Target, a DUF6894 domain-containing protein from Rhizobiaceae: MPKFYFHVRKGGVLERDRIGAELPSVTIAYEEAVGAAREILAEKVRLGEVIDGESFVISNEQGSVVGELPFRSVLRFD

Starting minibinder: QEEEKEKKKKLIEKLMRAITRFKIIAKAMLRLFVDSDDEEDEEALELAEKIIEKIINKMKKIIKKLQ

Predicted structure:
């Protein structure tokens, strides 16, 4: 089963995920990142913290970036 | 019987997926909500990540026993 790494970018700094997660596809990895970002943003809202340009950078086992997800993109307005 | 076995298989897959998402969330939250200002902070965060991984692996092992 393919392995994907969910790195977090904040303010130009990339916090590496050294552990990763085995998931069936890039599509599923992206869906998991959306769900995770929603939970993280919910917590930031609860704490009154700034939502400030954080994103997931998803890479494969070869180190290639296969997706990027700005946390703000999972929010809906109106 | 075959329907029951298939329903149980789907439940196990659903639980495994939920545990995987929980790991992704927990690791990201540690790095986003806890500042790492020095080497001592970085060591503490690395330890916390290892503890998370051990817990996740134990949960997966328990769920696999349902098979």
């Amino acid at each position: 089963m393919p392995k994907f790494y969910f790195h977090v970018r904040k303010g130009g700094v990339l916090e590496r995920d050294r552990i990763g997660a085995e998931l069936p596809s890039v599509t599923i990895a992206y869906e998991e990142a959306v769900g995770a970002a929603r939970e993280i943003l919910a917590e930031k809202v609860r704490l009154g913290e700034v939502i400030d340009g954080e994103s997931f950078v998803i890479s494969n086992e070869q180190g290639s970036v296969v997706g990027e997800l700005p946390f703000r993109s999972v929010l809906r307005f109106d | 019987q075959e329907e029951e076995k298939e329903k149980k298989k789907k439940l196990i897959e659903k639980l495994m997926r939920a545990i995987t998402r929980f790991k992704i969330i927990a690791k990201a939250m540690l790095r986003l909500f806890v500042d790492s200002d020095d080497e001592e902070d970085e060591e503490a965060l690395e330890l916390a990540e290892k503890i998370i991984e051990k817990i996740i692996n134990k949960m997966k092992k328990i769920i696999k026993k349902l098979q």

All structures and binding effects described here are computed, not measured in a laboratory.

## Variant 1: L32I, F33K

Against the target, L32I with F33K makes for a better predicted binder than the starting design. Both positions lie in the binder's first helix. L32 rests against target V8, K10, I40, E54 and F71, and isoleucine keeps only V8, E54 and F71. F33 lies against target E43 and K44, whereas lysine forms a salt bridge with target E49.

A charge pair may suit this polar patch better than an aromatic ring does, though the effects of the two mutations cannot be separated. The variant becomes the incumbent, the design on which the next mutations are made.

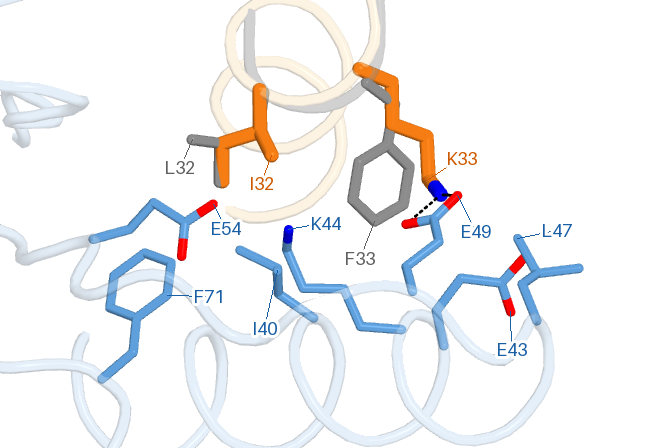
L32I and F33K near target I40, E43, K44, E49, E54 and F71, with old side chains in gray, new ones in orange and target residues in blue. Dashes in these pictures mark polar contacts in a single prediction; some don't hold up in repeat predictions, and the text doesn't count them.

## Variant 2: M29K, R31I, I52L

For this binder, combining M29K, R31I and I52L is predicted to help binding. In helix 1, M29 touches target I40 and E43, and lysine replaces that packing with a salt bridge to E43. R31 pairs with target E15 but also sits near the like charge of target R18. Isoleucine gives up both the attraction and the repulsion, and lies against target V8 and E15. In helix 2, L52 reaches target I19, where I52 has no lasting contact.

Nearby, binder K23 takes over from K27 in pairing with target D17 and touching I19. Better charge matching and new nonpolar contacts may both contribute. All three mutations carry forward.

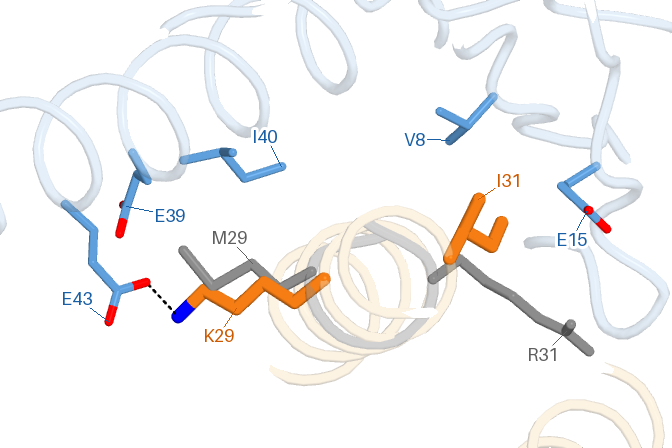
R31I and M29K with target V8, E15, E39, I40 and E43.

## Variant 3: K23Y, V34Y, E49H

With K23Y, V34Y and E49H, the design likely ranks below the incumbent in predicted binding. K23, in helix 1, forms a salt bridge with target D17, touches I19 and hydrogen-bonds to the backbone of G20. Tyrosine still reaches D17 and I19, but offers D17 only a neutral hydrogen bond and loses G20.

In the binder's loop, position 34 keeps its backbone hydrogen bond to target K10. In helix 2, H49 loses the contacts that binder E49 makes with target R18 and I19. A looser grip on this target loop is a plausible cause, and the incumbent stays.

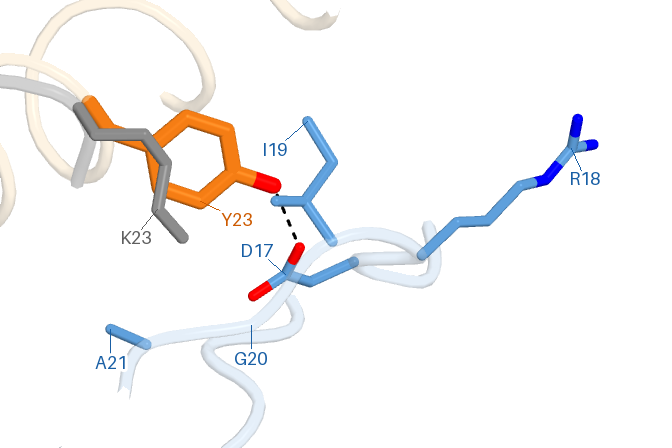
K23Y beside target D17, R18, I19, G20 and A21.

## Variant 4: K23V

K23V alone makes for a worse binder in the predictions. Valine is short and uncharged, and keeps none of the lysine's contacts with target D17, I19 and G20. Binder K27 picks up the salt bridge to D17, apparently without making up the loss. This isolated change suggests that position 23 benefits from the reach and positive tip of lysine, which is retained.

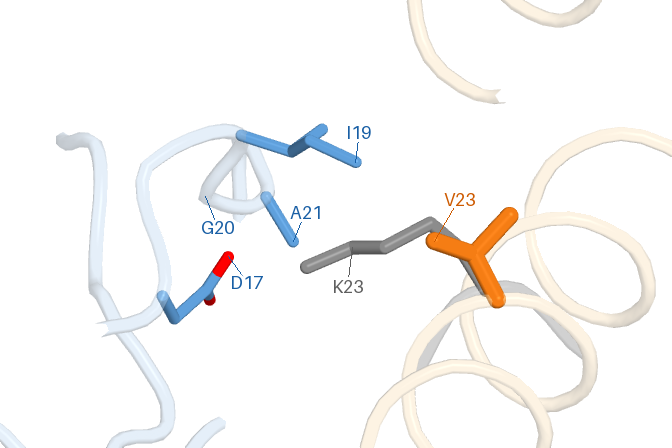
K23V with target D17, I19, G20 and A21.

## Variant 5: R17K, K23E, S36Q

Together, R17K, K23E and S36Q are expected to hinder binding severely. R17, in helix 1, lies against target L23 and forms a salt bridge with E32. Lysine has the same charge but holds neither contact, perhaps because it lacks arginine's longer reach and broad guanidinium group. E23 only grazes target I19 and G20, and puts an acid where a base had paired with D17.

In the loop, Q36 keeps the contact with target V13 and adds a hydrogen bond to the K10 backbone. The lost salt bridges probably outweigh that gain, and none of the mutations is kept.

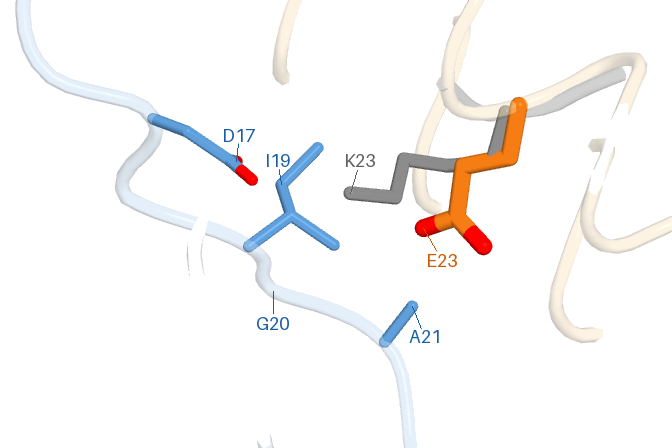
K23E with target D17, I19, G20 and A21.

## Variant 6: E53K

With E53K, the design is predicted to rank above the incumbent as a binder. This helix 2 position touches target I19 both before and after, so direct contacts do not explain the gain. Longer-range electrostatics might, since the target has a net negative charge and the loop around I19 includes D17. The variant becomes the incumbent.

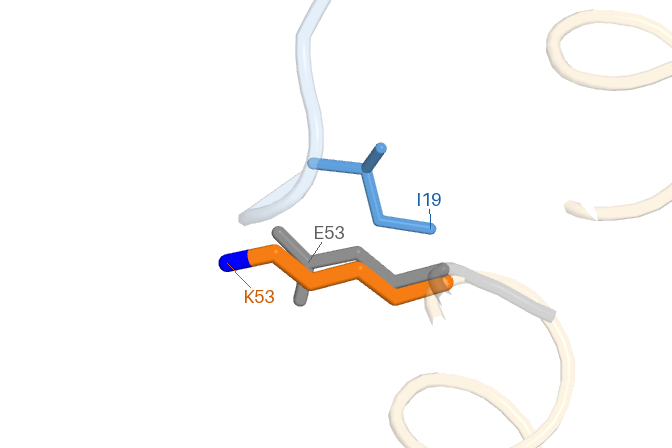
E53K beside target I19.

## Variant 7: A28I, I32E, E49Y

Against the target, A28I, I32E and E49Y make for a far worse modelled binder. The variant cannot be placed reliably on the target, so its contacts are unknown. In the incumbent, A28 in helix 1 sits against target F56, I32 against target K44 and E54, and binder E49 against target R18 and I19.

Isoleucine may be too bulky for the space beside F56, and a glutamate at 32 may be repelled by target E54, but neither idea is tested alone. The variant is dropped.

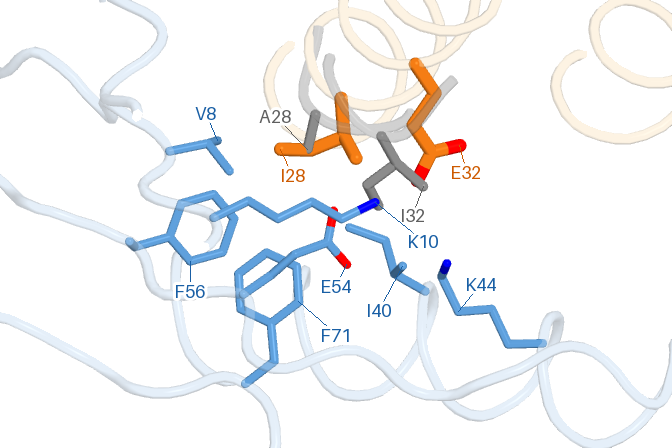
A28I and I32E with target V8, K10, I40, K44, E54, F56 and F71.

## Variant 8: K23Y, K33Y

For this binder, K23Y with K33Y hinders computed binding. Y23 again trades the salt bridge with target D17 for a hydrogen bond and lets go of the G20 backbone. K33 by now only brushes target K10, whereas Y33 leans on target E49 and hydrogen-bonds to it. Binder S36 also loses touch with target V13.

Given the result for K23V, removing the lysine at 23 is the likelier cause. The incumbent is unchanged.

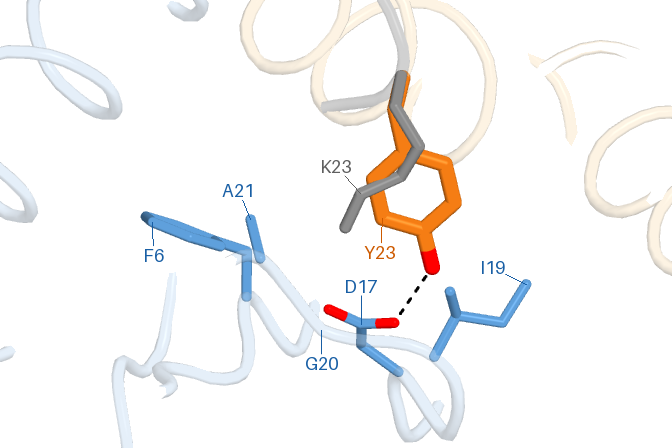
K23Y with target F6, D17, I19, G20 and A21.

## Variant 9: I25R

With I25R, the design ranks far below the incumbent in predicted binding. I25, in helix 1, fits against A36 and E39 on the target's helix. Arginine gains a salt bridge to E39 and contact with I40, but leaves A36. Further along the interface, binder R17 loses its packing against target L23 and E32.

The site seems to need a compact nonpolar side chain, and a new salt bridge can be a poor trade if it disturbs the surrounding fit. I25 stays.

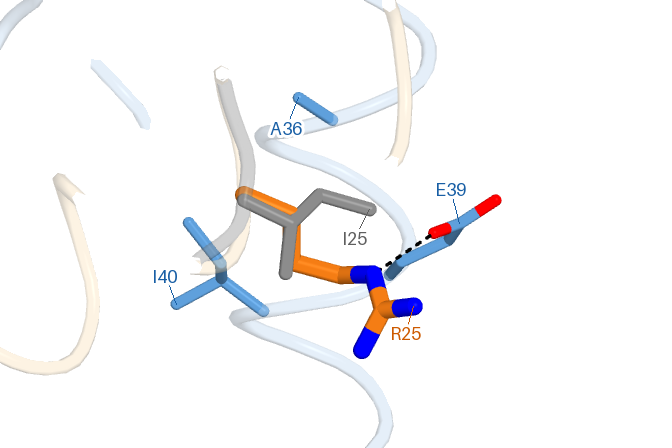
I25R with target A36, E39 and I40.

## Variant 10: K64R

K64R makes for an essentially unchanged binder in the predictions. The position lies near the end of helix 2, and neither side chain makes lasting contact with the target here. A swap that preserves charge outside the main interface would be expected to matter little. The incumbent keeps K64.

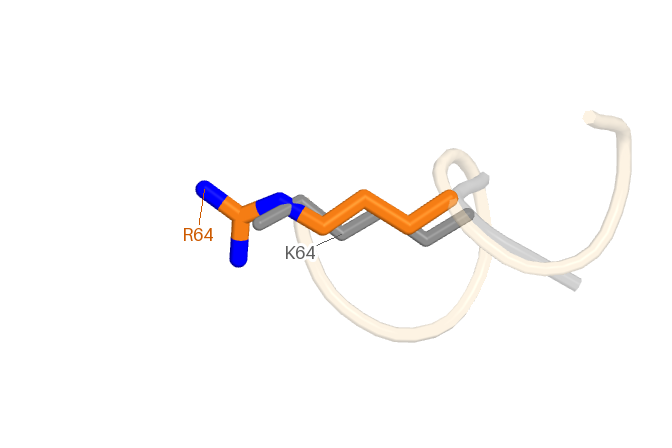
K64R, with no target residue close enough to be drawn.

## Variant 11: K23H, I31Q, I32L

The combination of K23H, I31Q and I32L is predicted to hinder binding greatly. H23 loses the salt bridge to target D17 and scarcely reaches I19 and G20. Q31 still touches target V8 and E15 and adds D17, but hydrogen-bonds to the E15 backbone while the backbone bond to K10 disappears. L32 lies against target V8, K10 and E54, without the K44 contact or the K10 backbone bond of I32.

Binder I24 also shifts from target A36 and F56 toward A21 and E32, which suggests that the helix sits differently on the nonpolar center of the site. The mutations are discarded.

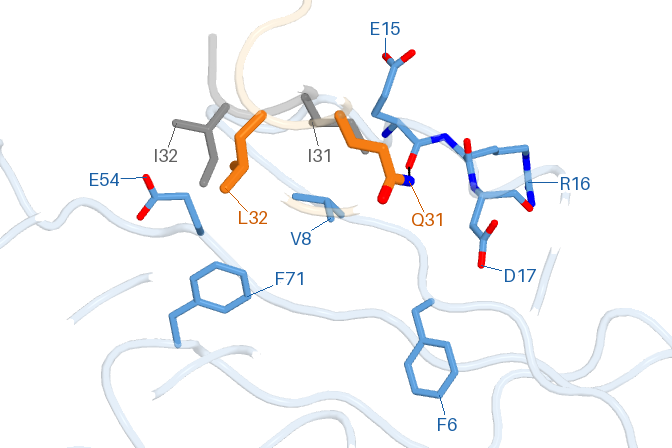
I31Q and I32L with target F6, V8, E15, R16, D17, E54 and F71.

## Variant 12: T20A, K27R, E42R

With T20A, K27R and E42R, the design is expected to rank above the incumbent as a binder. In helix 1, K27 hydrogen-bonds to the backbone of target R16. Arginine, richer in donors, bonds to the backbones of F6, E15 and R16 and rests against D17. In helix 2, E42 sits near the like charge of target E15, and R42 turns that repulsion into a salt bridge.

A20 gives up most of the threonine's contact with target L23, while binder R17 moves from L23 to target I28 and E31. The new arginines offer the most plausible explanation, although no mutation is isolated. All three enter the incumbent.

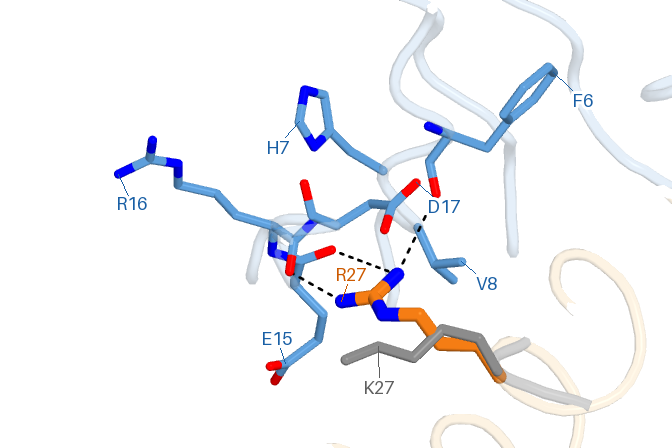
K27R with target F6, H7, V8, E15, R16 and D17.

## Variant 13: E6K, S36P, K64R

Against the target, E6K, S36P and K64R leave modelled binding about the same. Position 6 in helix 1 and position 36 in the loop have no persistent target contact before or after. R64 this time forms a salt bridge with target E22, but a peripheral pair, probably exposed to water, may be worth little. The incumbent stands.

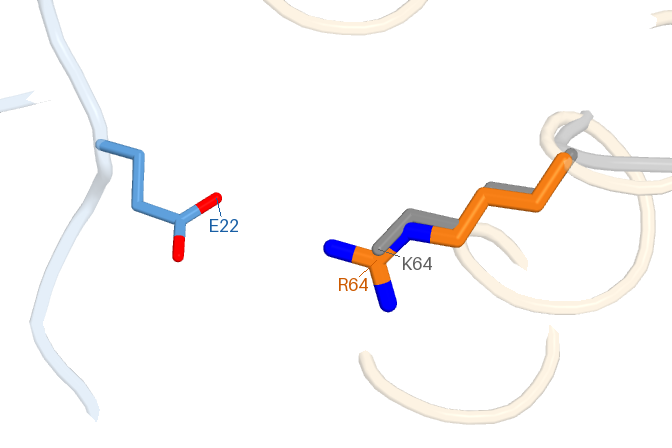
K64R beside target E22.

## Variant 14: R27W, K33Y, K53F

For this binder, R27W, K33Y and K53F together are predicted to be roughly binding-neutral. Tryptophan lies against target R16 and D17 but lacks the arginine's hydrogen bonds to the target backbone. Y33 again packs and hydrogen-bonds with target E49, and F53 touches target I19 as lysine does.

Added aromatic packing may offset the lost polar contacts, or each change may simply be small. The mutations are not adopted.

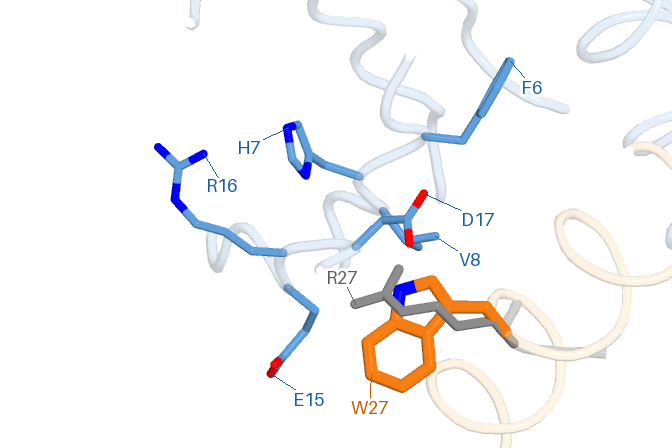
R27W with target F6, H7, V8, E15, R16 and D17.

## Variant 15: R17L, R21Q, K53F

With R17L, R21Q and K53F, the design falls below the incumbent in computed binding. R17 forms salt bridges with target E31 and E32, while leucine merely touches E32. R21, a turn along helix 1, pairs with target E32 and E39 and lies over G35 and A36. Glutamine makes only glancing contact with E32.

F53 keeps the contact with target I19, so the loss of charge pairing along the target's acidic helix is the more likely cause. The incumbent is retained.

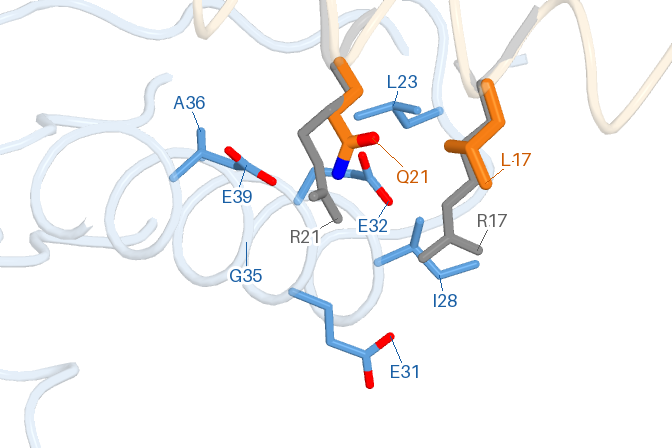
R21Q and R17L with target L23, I28, E31, E32, G35, A36 and E39.

## Variant 16: R21E, I24H, A28L

R21E, I24H and A28L make for a far worse predicted binder. No reliable bound arrangement emerges, so any explanation rests on the incumbent's contacts. Glutamate at 21 would face target E32 and E39, the acids that arginine pairs with. Histidine would bring a polar ring to where I24 meets target F6, A36 and F56, and leucine at 28 could crowd F56. Any of these might disrupt the interface, and none is kept.

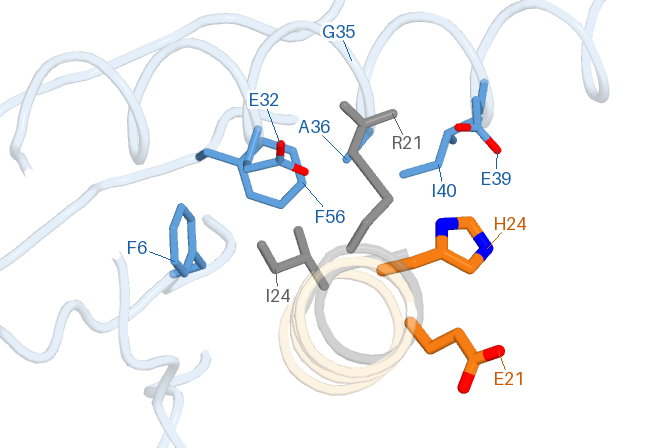
R21E and I24H, laid onto the incumbent's pose, with target F6, E32, G35, A36, E39, I40 and F56.

## The final design

The best design overall is variant 12, which carries T20A, K27R, M29K, R31I, I32 in place of L32, F33K, E42R, I52L and E53K. It is predicted to bind far better than the starting design, and its interface is modelled with confidence.

Final sequence: QEEEKEKKKKLIEKLMRAIARFKIIARAKLIIKVDSDDEEDREALELAEKILKKIINKMKKIIKKLQ

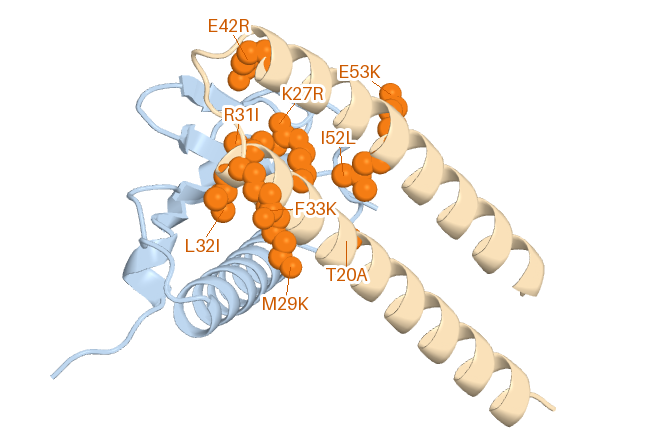
The final complex, with the target in pale blue, the binder in pale orange and side chains that differ from the start as orange spheres.

## What the predictions favor

The predictions favor a binder helix with a compact nonpolar center: I24 against target F6, A36 and F56, I25 against A36 and E39, and a small A28 against F56. Binder I31 and I32 extend the packing to target V8, K44 and E54 and make backbone hydrogen bonds to K10. From helix 2, L52 and K53 cover target I19.

Around that center, they favor long, positive side chains. Binder R17 and R21 meet target E31, E32 and E39, while K23 pairs with target D17, K29 with E43 and R42 with E15. Binder R27 bonds to the target backbone, though a variant with tryptophan there fares about as well.

The clearest things to avoid are arginine at 25 and replacing K23, since every variant without that lysine ranks lower. On the evidence of combined mutations only, the predictions also disfavor losing R17 or R21, bulk at 28, a polar residue at 24, and acids at 21, 23 or 32. Changes at the outlying positions 6, 36 and 64 appear to offer little.